# A nanobody against an Exiguobacterium histidine phosphatase family protein

The target is a histidine phosphatase family protein from Exiguobacterium.

Target sequence: MTTIYFVRHAESPKTDLSERTRGLTDAGQMAAARVSRFLTTEKIDFFYSSPYQRSLLTIEGAARSLGQAIRIDENLRECVFSGQNQTMPQTDVYPLVRQMFADHTFSHDGSETFRSCQHRGIKILMAILQEHEGKRIVIGTHGMIMTAMLHHFDAMYDFYFLQQTTKPDIYKLQFKNTELVLISKHPLHLQN

Starting nanobody, numbered sequentially along the chain: QVQLQESGGGLVQPGGSLRLSCSASGSIYPFARMGWYRQALGKQRELVANIKYGGIAEYIDSVKGRFTISRDNAKNMVYLQMNSLKPEDTAVYFCNAKPFDFDFSPDDDEYWGQGTQVTVSS

Predicted starting complex, target first:
């Protein structure tokens, strides 16, 4: 059994002058500490992350506490939503994201398709599973690409699932070879 | 654009019941969280109840057991069933909706209705 922990990054500032370099909010840093307290009890063998700072910062405390380096892979970065890396208001984002899930080949303004995002995520996931059979691995990543990777195994992980995720969020996956046999969500204390 | 429209407010005697409804229109659906806040005269707006897309509800202690929040995701509606009403429940009740926070949108606005008056008077 190989164990994968998908970690969606904690809350990040919306001032967003650079997708790659924006860090965490104060609330996000507090939540990253809770992520670290959980992960340090899980006997993690390897850490992988998106190159984006918000993802690195979310798991960095756990990696440092366990004396491990974080392996960075560009295939774990968030789905590319615009060819010009432009942001847009929520009223425009919602219909576009809904369309990407409804038609996996849909692209808007040079964006990545759902299929392309899924393919690169699954490519790195399969490489990790093949290299680290029987190990426990943390993968720091983002909401859309995490959902696309999960969707590969079960179509129930869709637009509506994405909307139930939080920043941060942790999903524990157990694989027999490359077959997903169990998935569970770790409850972070976010009540009230 | 996004609009929230409340209905169901009014005047009721202590011990009575009211059901508030809120309809959300526009391109944002479903919302990650919908809820109800209230503001009594001279007081700060306070949370009454909220409900996440998956159905998990939370209530302020003073309304637990008396109020029930529910949502209809297909119709983009949220409801507040208010039973055993007390004079201290008198307030303007506001519908609130919070969109899902996509990483690629800098917009984190929440949406509010105009409010509906609930008056509990003996």
């Amino acid at each position: 059994m190989t164990t994968i922990y998908f970690v969606r990054h904690a809350e990040s500032p919306k001032t967003d002058l650079s997708e790659r370099t924006r860090g965490l909010t104060d609330a996000g840093q507090m939540a990253a500490a809770r992520v670290s307290r959980f992960l340090t009890t899980e006997k993690i063998d390897f850490f992988y992350s998106s190159p984006y700072q918000r993802s690195l910062l979310t798991i960095e405390g756990a990696a440092r506490s366990l004396g491990q380096a974080i392996r960075i892979d560009e295939n774990l970065r968030e789905c590319v939503f615009s060819g010009q890396n432009q942001t847009m208001p929520q009223t425009d984002v919602y219909p576009l994201v809904r369309q990407m899930f409804a038609d996996h080949t849909f692209s808007h303004d040079g964006s990545e398709t759902f299929r392309s995002c899924q393919h690169r995520g699954i490519k790195i996931l399969m490489a990790i599973l093949q290299e680290h059979e029987g190990k426990r691995i943390v993968i720091g990543t983002h909401g859309m690409i995490m959902t696309a990777m999960l969707h590969h195994f079960d179509a129930m992980y869709d637009f509506y699932f994405l909307q139930q995720t939080t920043k941060p969020d942790i999903y524990k996956l157990q694989f027999k070879n490359t077959e997903l046999v169990l998935i569970s969500k770790h409850p972070l204390h976010l009540q009230n | 654009q996004v609009q929230l429209q409340e209905s169901g407010g009014g005047l009721v005697q202590p011990g009575g019941s009211l059901r508030l409804s809120c309809s959300a229109s526009g391109s944002i659906y479903p919302f990650a969280r919908m809820g109800w806040y209230r503001q009594a005269l001279g007081k700060q707006r306070e949370l009454v109840a909220n409900i996440k897309y998956g159905g998990i509800a939370e209530y302020i202690d003073s309304v637990k057991g008396r109020f029930t929040i529910s949502r209809d995701n297909a119709k983009n509606m949220v409801y507040l069933q208010m039973n055993s009403l007390k004079p201290e429940d008198t307030a303007v009740y506001f519908c609130n909706a919070k969109p899902f926070d996509f990483d690629f949108s800098p917009d984190d606005d929440e949406y509010w209705g105009q409010g509906t008056q609930v008056t509990v008077s003996s």

All structures here are computed, as is every judgment of whether an edit strengthens, weakens or preserves binding; nothing was measured.

## The middle of CDR3

D101L seems, by prediction, to hurt binding relative to the starting nanobody, which is the first incumbent. The edit replaces a negatively charged CDR3 side chain with a hydrophobic one. Neither sequence settles into a reliable pose on the target, so contacts cannot explain the difference. Asp101 stays.

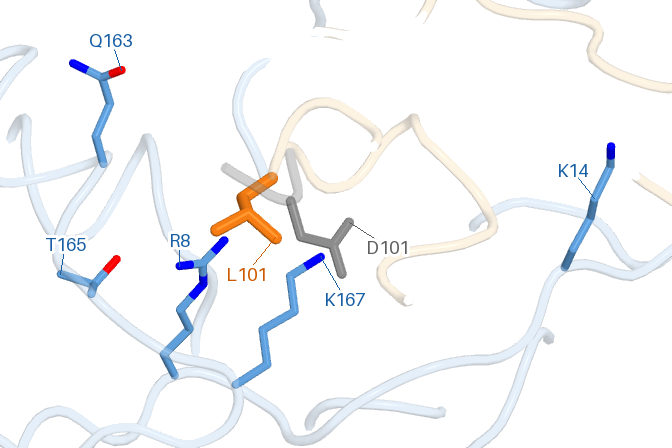
D101L near target Arg8, Lys14, Gln163, Thr165 and Lys167, with the old side chain gray, the new one orange and target residues blue. Here and below, any dashes link polar atoms that lie close in one sampled model; the text goes by what most predictions agree on, which may be fewer bonds.

F102N is predicted to weaken binding. It exchanges the next CDR3 residue, a large aromatic, for a small polar amide. Lost hydrophobic surface is a possible cause, but the pose is again uncertain both before and after the edit. The starting nanobody remains the incumbent.

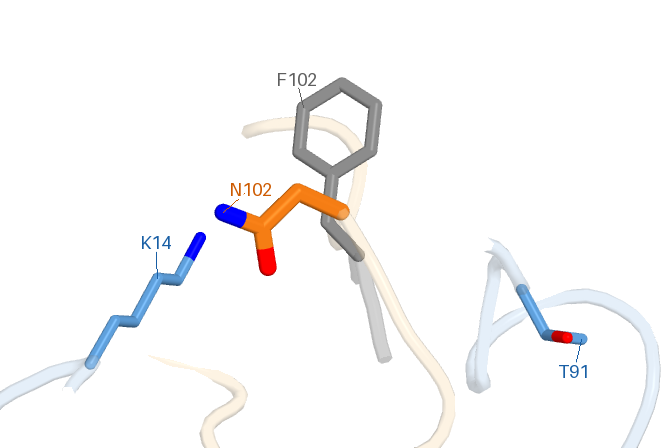
F102N near target Lys14 and Thr91, with the old binder superposed on the new pose.

## CDR1 and the approach to the target

Where I28F is made, predicted affinity climbs sharply. The nanobody now adopts a defined pose, yet Phe28, in CDR1, has no consistent contact with the target, so direct packing does not explain the gain. The larger ring may instead support a loop shape that lets other residues engage. This design becomes the incumbent.

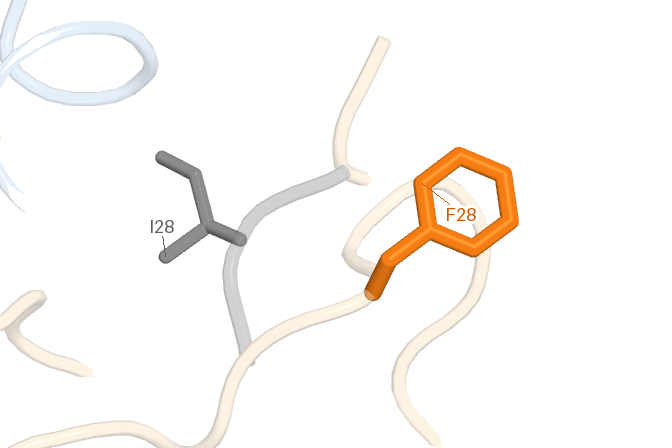
I28F with the old binder superposed on the new pose and no target residue near enough to draw.

## Along the CDR3 loop

P99V seems to hurt modelled binding badly. In the incumbent, Pro99 lies near the start of CDR3 and rests against target Gln90; with valine, the complex has no dependable pose. Valine is similar in size but lacks the ring that restrains the backbone, which suggests that proline helps hold the loop in shape. The edit is dropped.

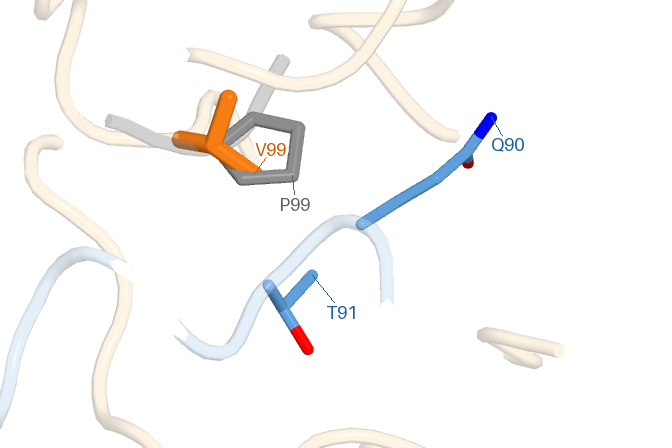
P99V beside target Gln90 and Thr91.

D103Y greatly weakens predicted binding. The incumbent's Asp103 forms salt bridges with target Arg8 and Lys167, packs against that lysine, hydrogen-bonds to His9 and makes a backbone hydrogen bond with Arg22. A compact carboxylate suits such a basic pocket. Tyrosine removes the charge and adds bulk, and either change could account for the loss of a defined pose. Asp103 is kept.

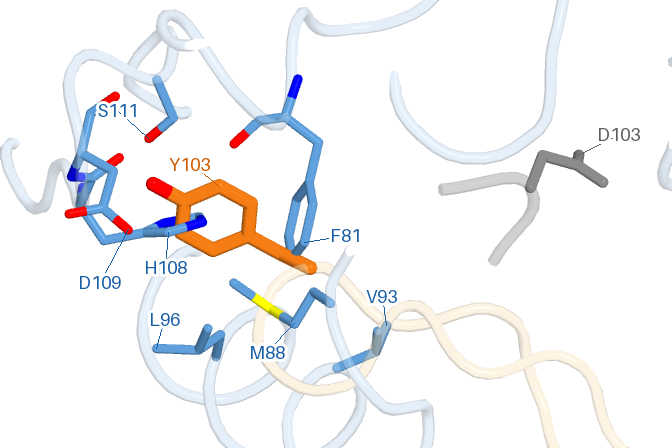
D103Y with the variant superposed on the earlier pose, among target residues including Phe81, Met88, Val93 and Leu96.

With D108E, computed affinity falls steeply. Asp108, late in CDR3, lies against target Lys14, whereas the glutamate variant cannot be placed with confidence. The charge is unchanged and the side chain is only one methylene longer, so length or backbone preference may matter here, although this contact alone hardly explains so large an effect. The incumbent stands.

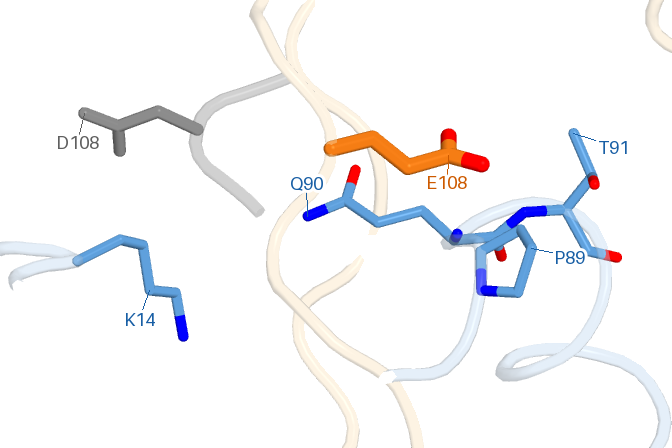
D108E with the variant superposed on the earlier pose, near target Lys14, Pro89, Gln90 and Thr91.

## The loops around target Tyr94 and the basic pocket

Y29F and P30K together seem very damaging to predicted binding. In the incumbent's CDR1, Tyr29 packs against Tyr94 and Pro95 on a target helix, and Pro30 also meets Tyr94. The edits remove a hydroxyl and put a flexible, charged chain in place of a rigid ring, and no clear pose survives. This design cannot apportion the loss between them, and neither is kept.

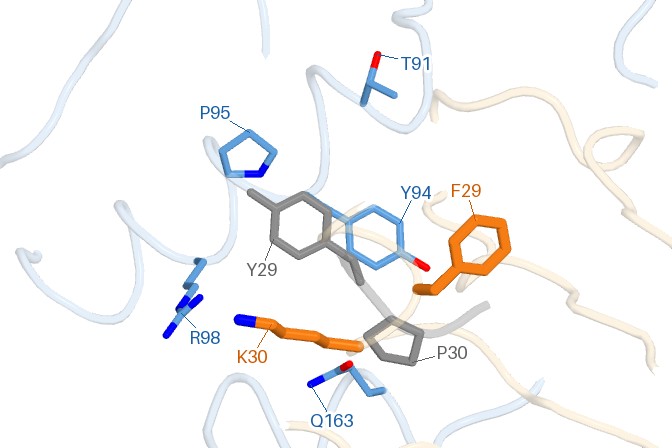
Y29F and P30K near target Thr91, Tyr94, Pro95, Arg98 and Gln163.

Y53R combined with F102Y strongly weakens modelled binding. The incumbent's Tyr53, in CDR2, touches target Gln163, while Phe102 nestles among target Tyr94, Val97, Phe159, Leu162 and Gln163. That largely hydrophobic patch suits a plain phenyl ring and may not accommodate a hydroxyl. Arginine at position 53, which swaps a ring for a positive charge, could equally be responsible. The pose becomes uncertain and both edits are discarded.

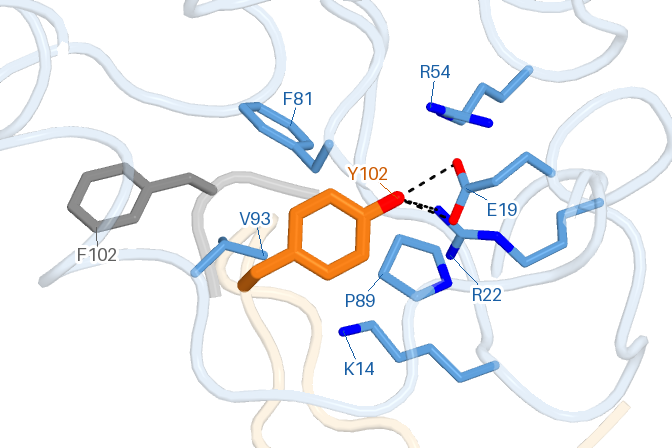
F102Y among target residues including Arg22, Arg54, Phe81, Pro89 and Val93.

Where P99S and D103N are made, expected affinity drops far below the incumbent's. The pose in which Pro99 meets target Gln90, and Asp103 pairs with target Arg8 and Lys167, is no longer reliably found. Asparagine keeps the approximate shape of aspartate without its charge, so the outcome is consistent with the pocket needing an anion. Serine also loosens a position where valine already fared poorly, however, so the cause is not isolated. Neither edit is carried forward.

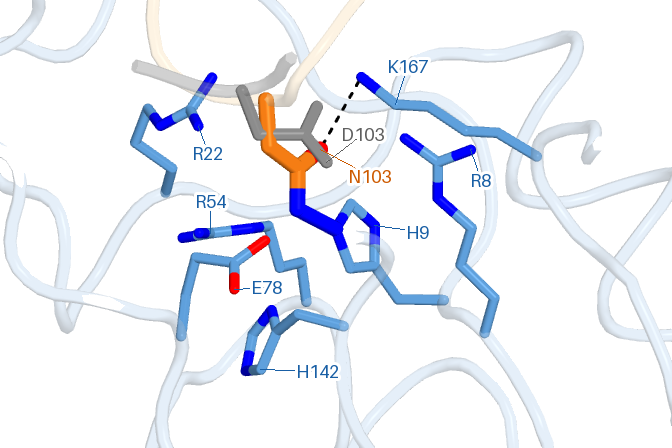
D103N among target Arg8, His9, Arg22, Arg54, Glu78, His142 and Lys167.

P30V appears to cost a great deal of predicted binding. Pro30 lies against target Tyr94 in the incumbent, and the valine variant has no settled placement. A hydrophobic replacement of similar size is therefore not enough. The proline ring probably contributes by fixing the CDR1 backbone or by fitting against the tyrosine face, a reading that also fits the earlier design containing Lys30. Pro30 stays.

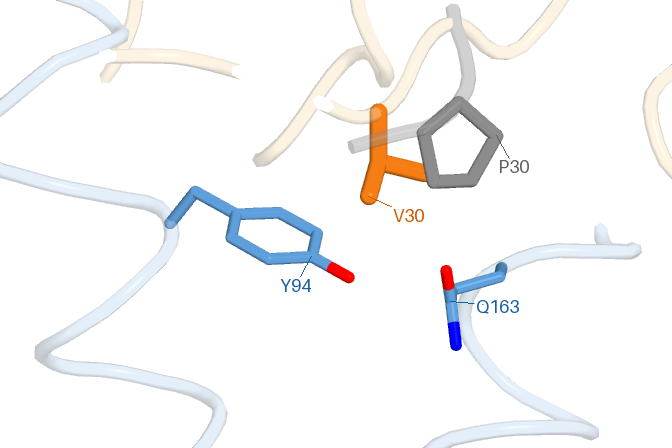
P30V beside target Tyr94 and Gln163.

## The edges of the interface

Y59D together with D107E is computed to weaken binding severely. Tyr59, in CDR2, has no persistent partner on the target, and Asp107, in CDR3, makes a backbone hydrogen bond with target Gln90. The variant has no trustworthy pose. Glutamate could in principle keep a backbone bond, so the contacts offer little explanation, and either edit might disturb the nanobody's own structure. Both are dropped.

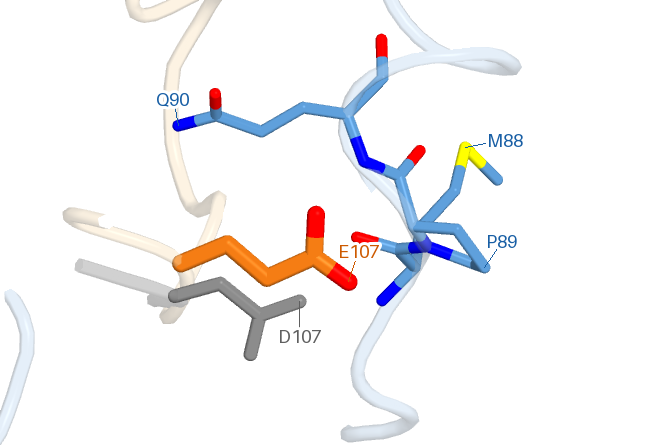
D107E with the variant superposed on the earlier pose, near target Met88, Pro89 and Gln90.

With Y29F alone, predicted affinity falls a long way. Phenylalanine retains the ring that Tyr29 sets against target Tyr94 and Pro95, yet the pose is lost. Removing the hydroxyl is thus sufficient for a large loss, without P30K. No hydrogen bond from that group to the target is evident, so its role remains unexplained. The incumbent still carries only I28F.

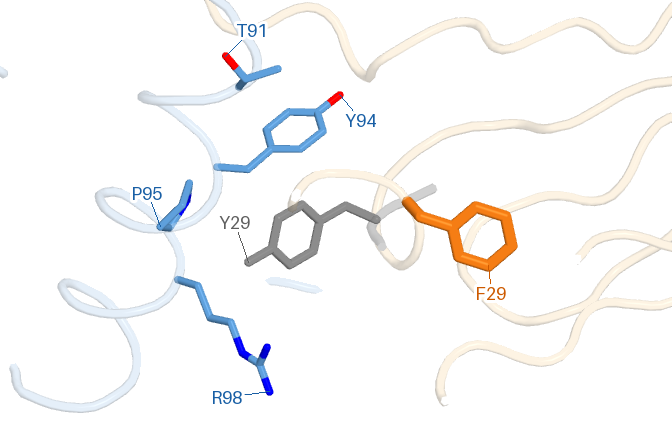
Y29F near target Thr91, Tyr94, Pro95 and Arg98.

## The CDR3 tip and neighboring loops

A57T and S105F together seem to help binding in the model. Position 57, in CDR2, makes no lasting target contact as either residue. In CDR3, Ser105 has a backbone hydrogen bond with target Lys14, bonds to the backbone of Met88 and touches Gln90. Phe105 gives these up and lies against target Thr15, Asp16 and Arg22 instead.

Nearby, the binder's Asp103 gains a backbone hydrogen bond with target Arg54, a hydrogen bond to the Gly143 backbone and contact with Glu78. The binder's Phe102 loses target Gln163, and its Pro106 loses target Thr87. The new ring plausibly reseats the loop tip in the pocket, but a contribution from Thr57 cannot be excluded. Both edits pass into the new incumbent.

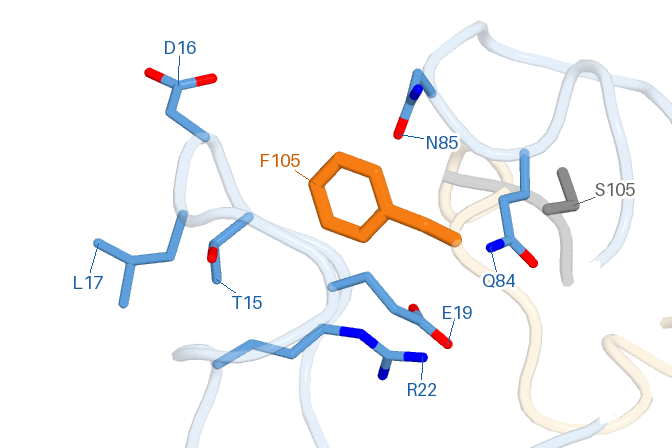
S105F among target residues including Thr15, Asp16, Leu17 and Arg22.

Y53R paired with F104Y sharply weakens predicted binding. In the incumbent, Tyr53 now packs against target Tyr160, Gln163 and Gln164. Phe104 sits against target Glu78, Phe81 and Val97 and has a backbone hydrogen bond with Arg22. The variant has no well-defined pose. Both designs containing Arg53 do poorly, but each also adds a hydroxyl to a packed phenylalanine, so neither change can be singled out. The incumbent is retained.

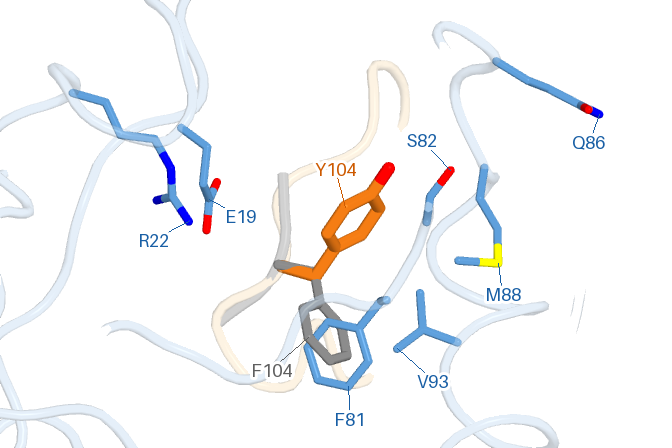
F104Y among target residues including Arg22, Phe81, Met88 and Val93.

Where R33Q is made, modelled affinity rises. Arg33, in CDR1, only grazes target Glu11, and Gln33 has no regular contact with the target. Elsewhere, the binder's Phe102 regains its packing against target Gln163. The benefit is probably indirect: a shorter, neutral side chain may let CDR3 settle better, or reduce repulsion from the target's basic residues. This design becomes the incumbent.

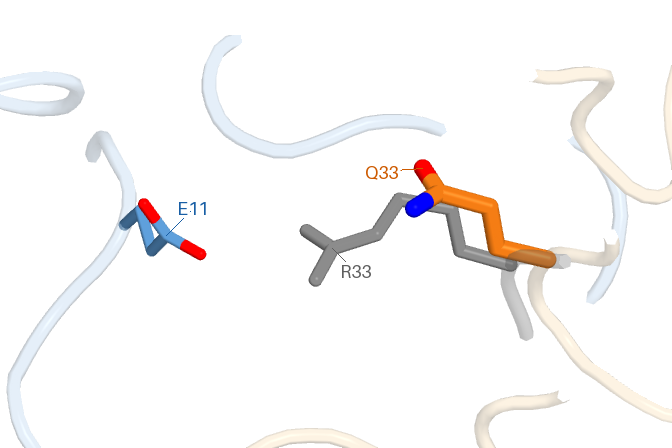
R33Q with target Glu11.

F105Q seems to hurt predicted binding greatly. Phe105 packs against target Asp16 and Arg22, and with glutamine the pose becomes unreliable. A flat aromatic face can lie along an arginine side chain in a way that a flexible amide may not reproduce. This supports a role for the ring in the incumbent, though it does not show how much of the earlier gain came from S105F. Phe105 is kept.

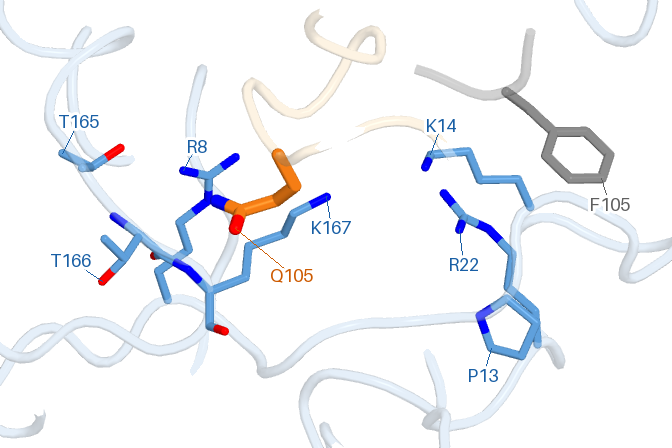
F105Q with the variant superposed on the earlier pose, near target residues including Pro13, Lys14, Arg22 and Lys167.

## The resulting complex

The best design overall carries I28F, R33Q, A57T and S105F. It is predicted to bind far better than the starting nanobody, although its modelled interface is only moderately certain.

Final sequence: QVQLQESGGGLVQPGGSLRLSCSASGSFYPFAQMGWYRQALGKQRELVANIKYGGITEYIDSVKGRFTISRDNAKNMVYLQMNSLKPEDTAVYFCNAKPFDFDFFPDDDEYWGQGTQVTVSS

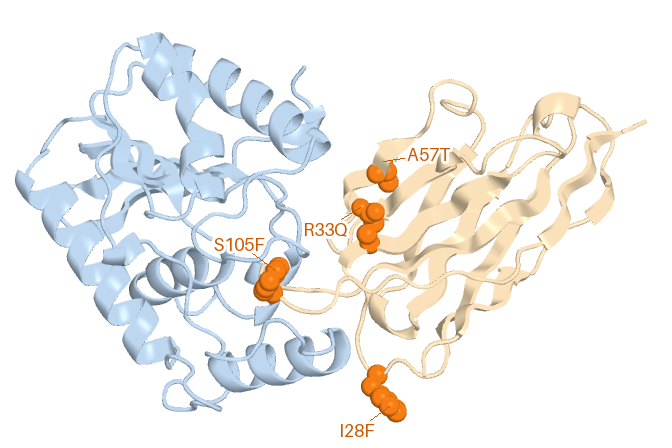
The whole final complex, with the target pale blue, the binder pale orange and side chains that differ from the start as orange spheres.

## What the target wants from a binder

The predictions favor a CDR3 that offers aspartates to the target's basic residues and phenylalanines to the surfaces around them. In the final model, Asp103 forms salt bridges with target Arg22, Arg54 and Lys167 and hydrogen-bonds to His9, despite the like charge of Glu78 nearby. Asp101 pairs with target Lys14 and Lys167, and Asp108 also touches Lys14. Phe102 fills the patch formed by target Tyr94, Val97, Phe159, Leu162 and Gln163, while Phe104 meets target Phe81 and Phe105 lies against target Asp16 and Arg22.

Around this core, the predictions favor prolines at binder positions 30 and 99, against target Tyr94 and Gln90 respectively, and a tyrosine at 29, against target Tyr94 and Pro95. They also favor Phe28 and Gln33, which appear to act indirectly. Tyr53, against target Gln163 and Gln164, and the Asp107 backbone, bonded to that of target Met88, contribute too, though neither position is tested alone.

The changes to avoid, on these predictions, are replacing the pocket-facing aspartates with uncharged residues, exchanging Phe102 or Phe105 for an amide, and substituting either proline. Even edits as conservative as Y29F and D108E bring large computed losses.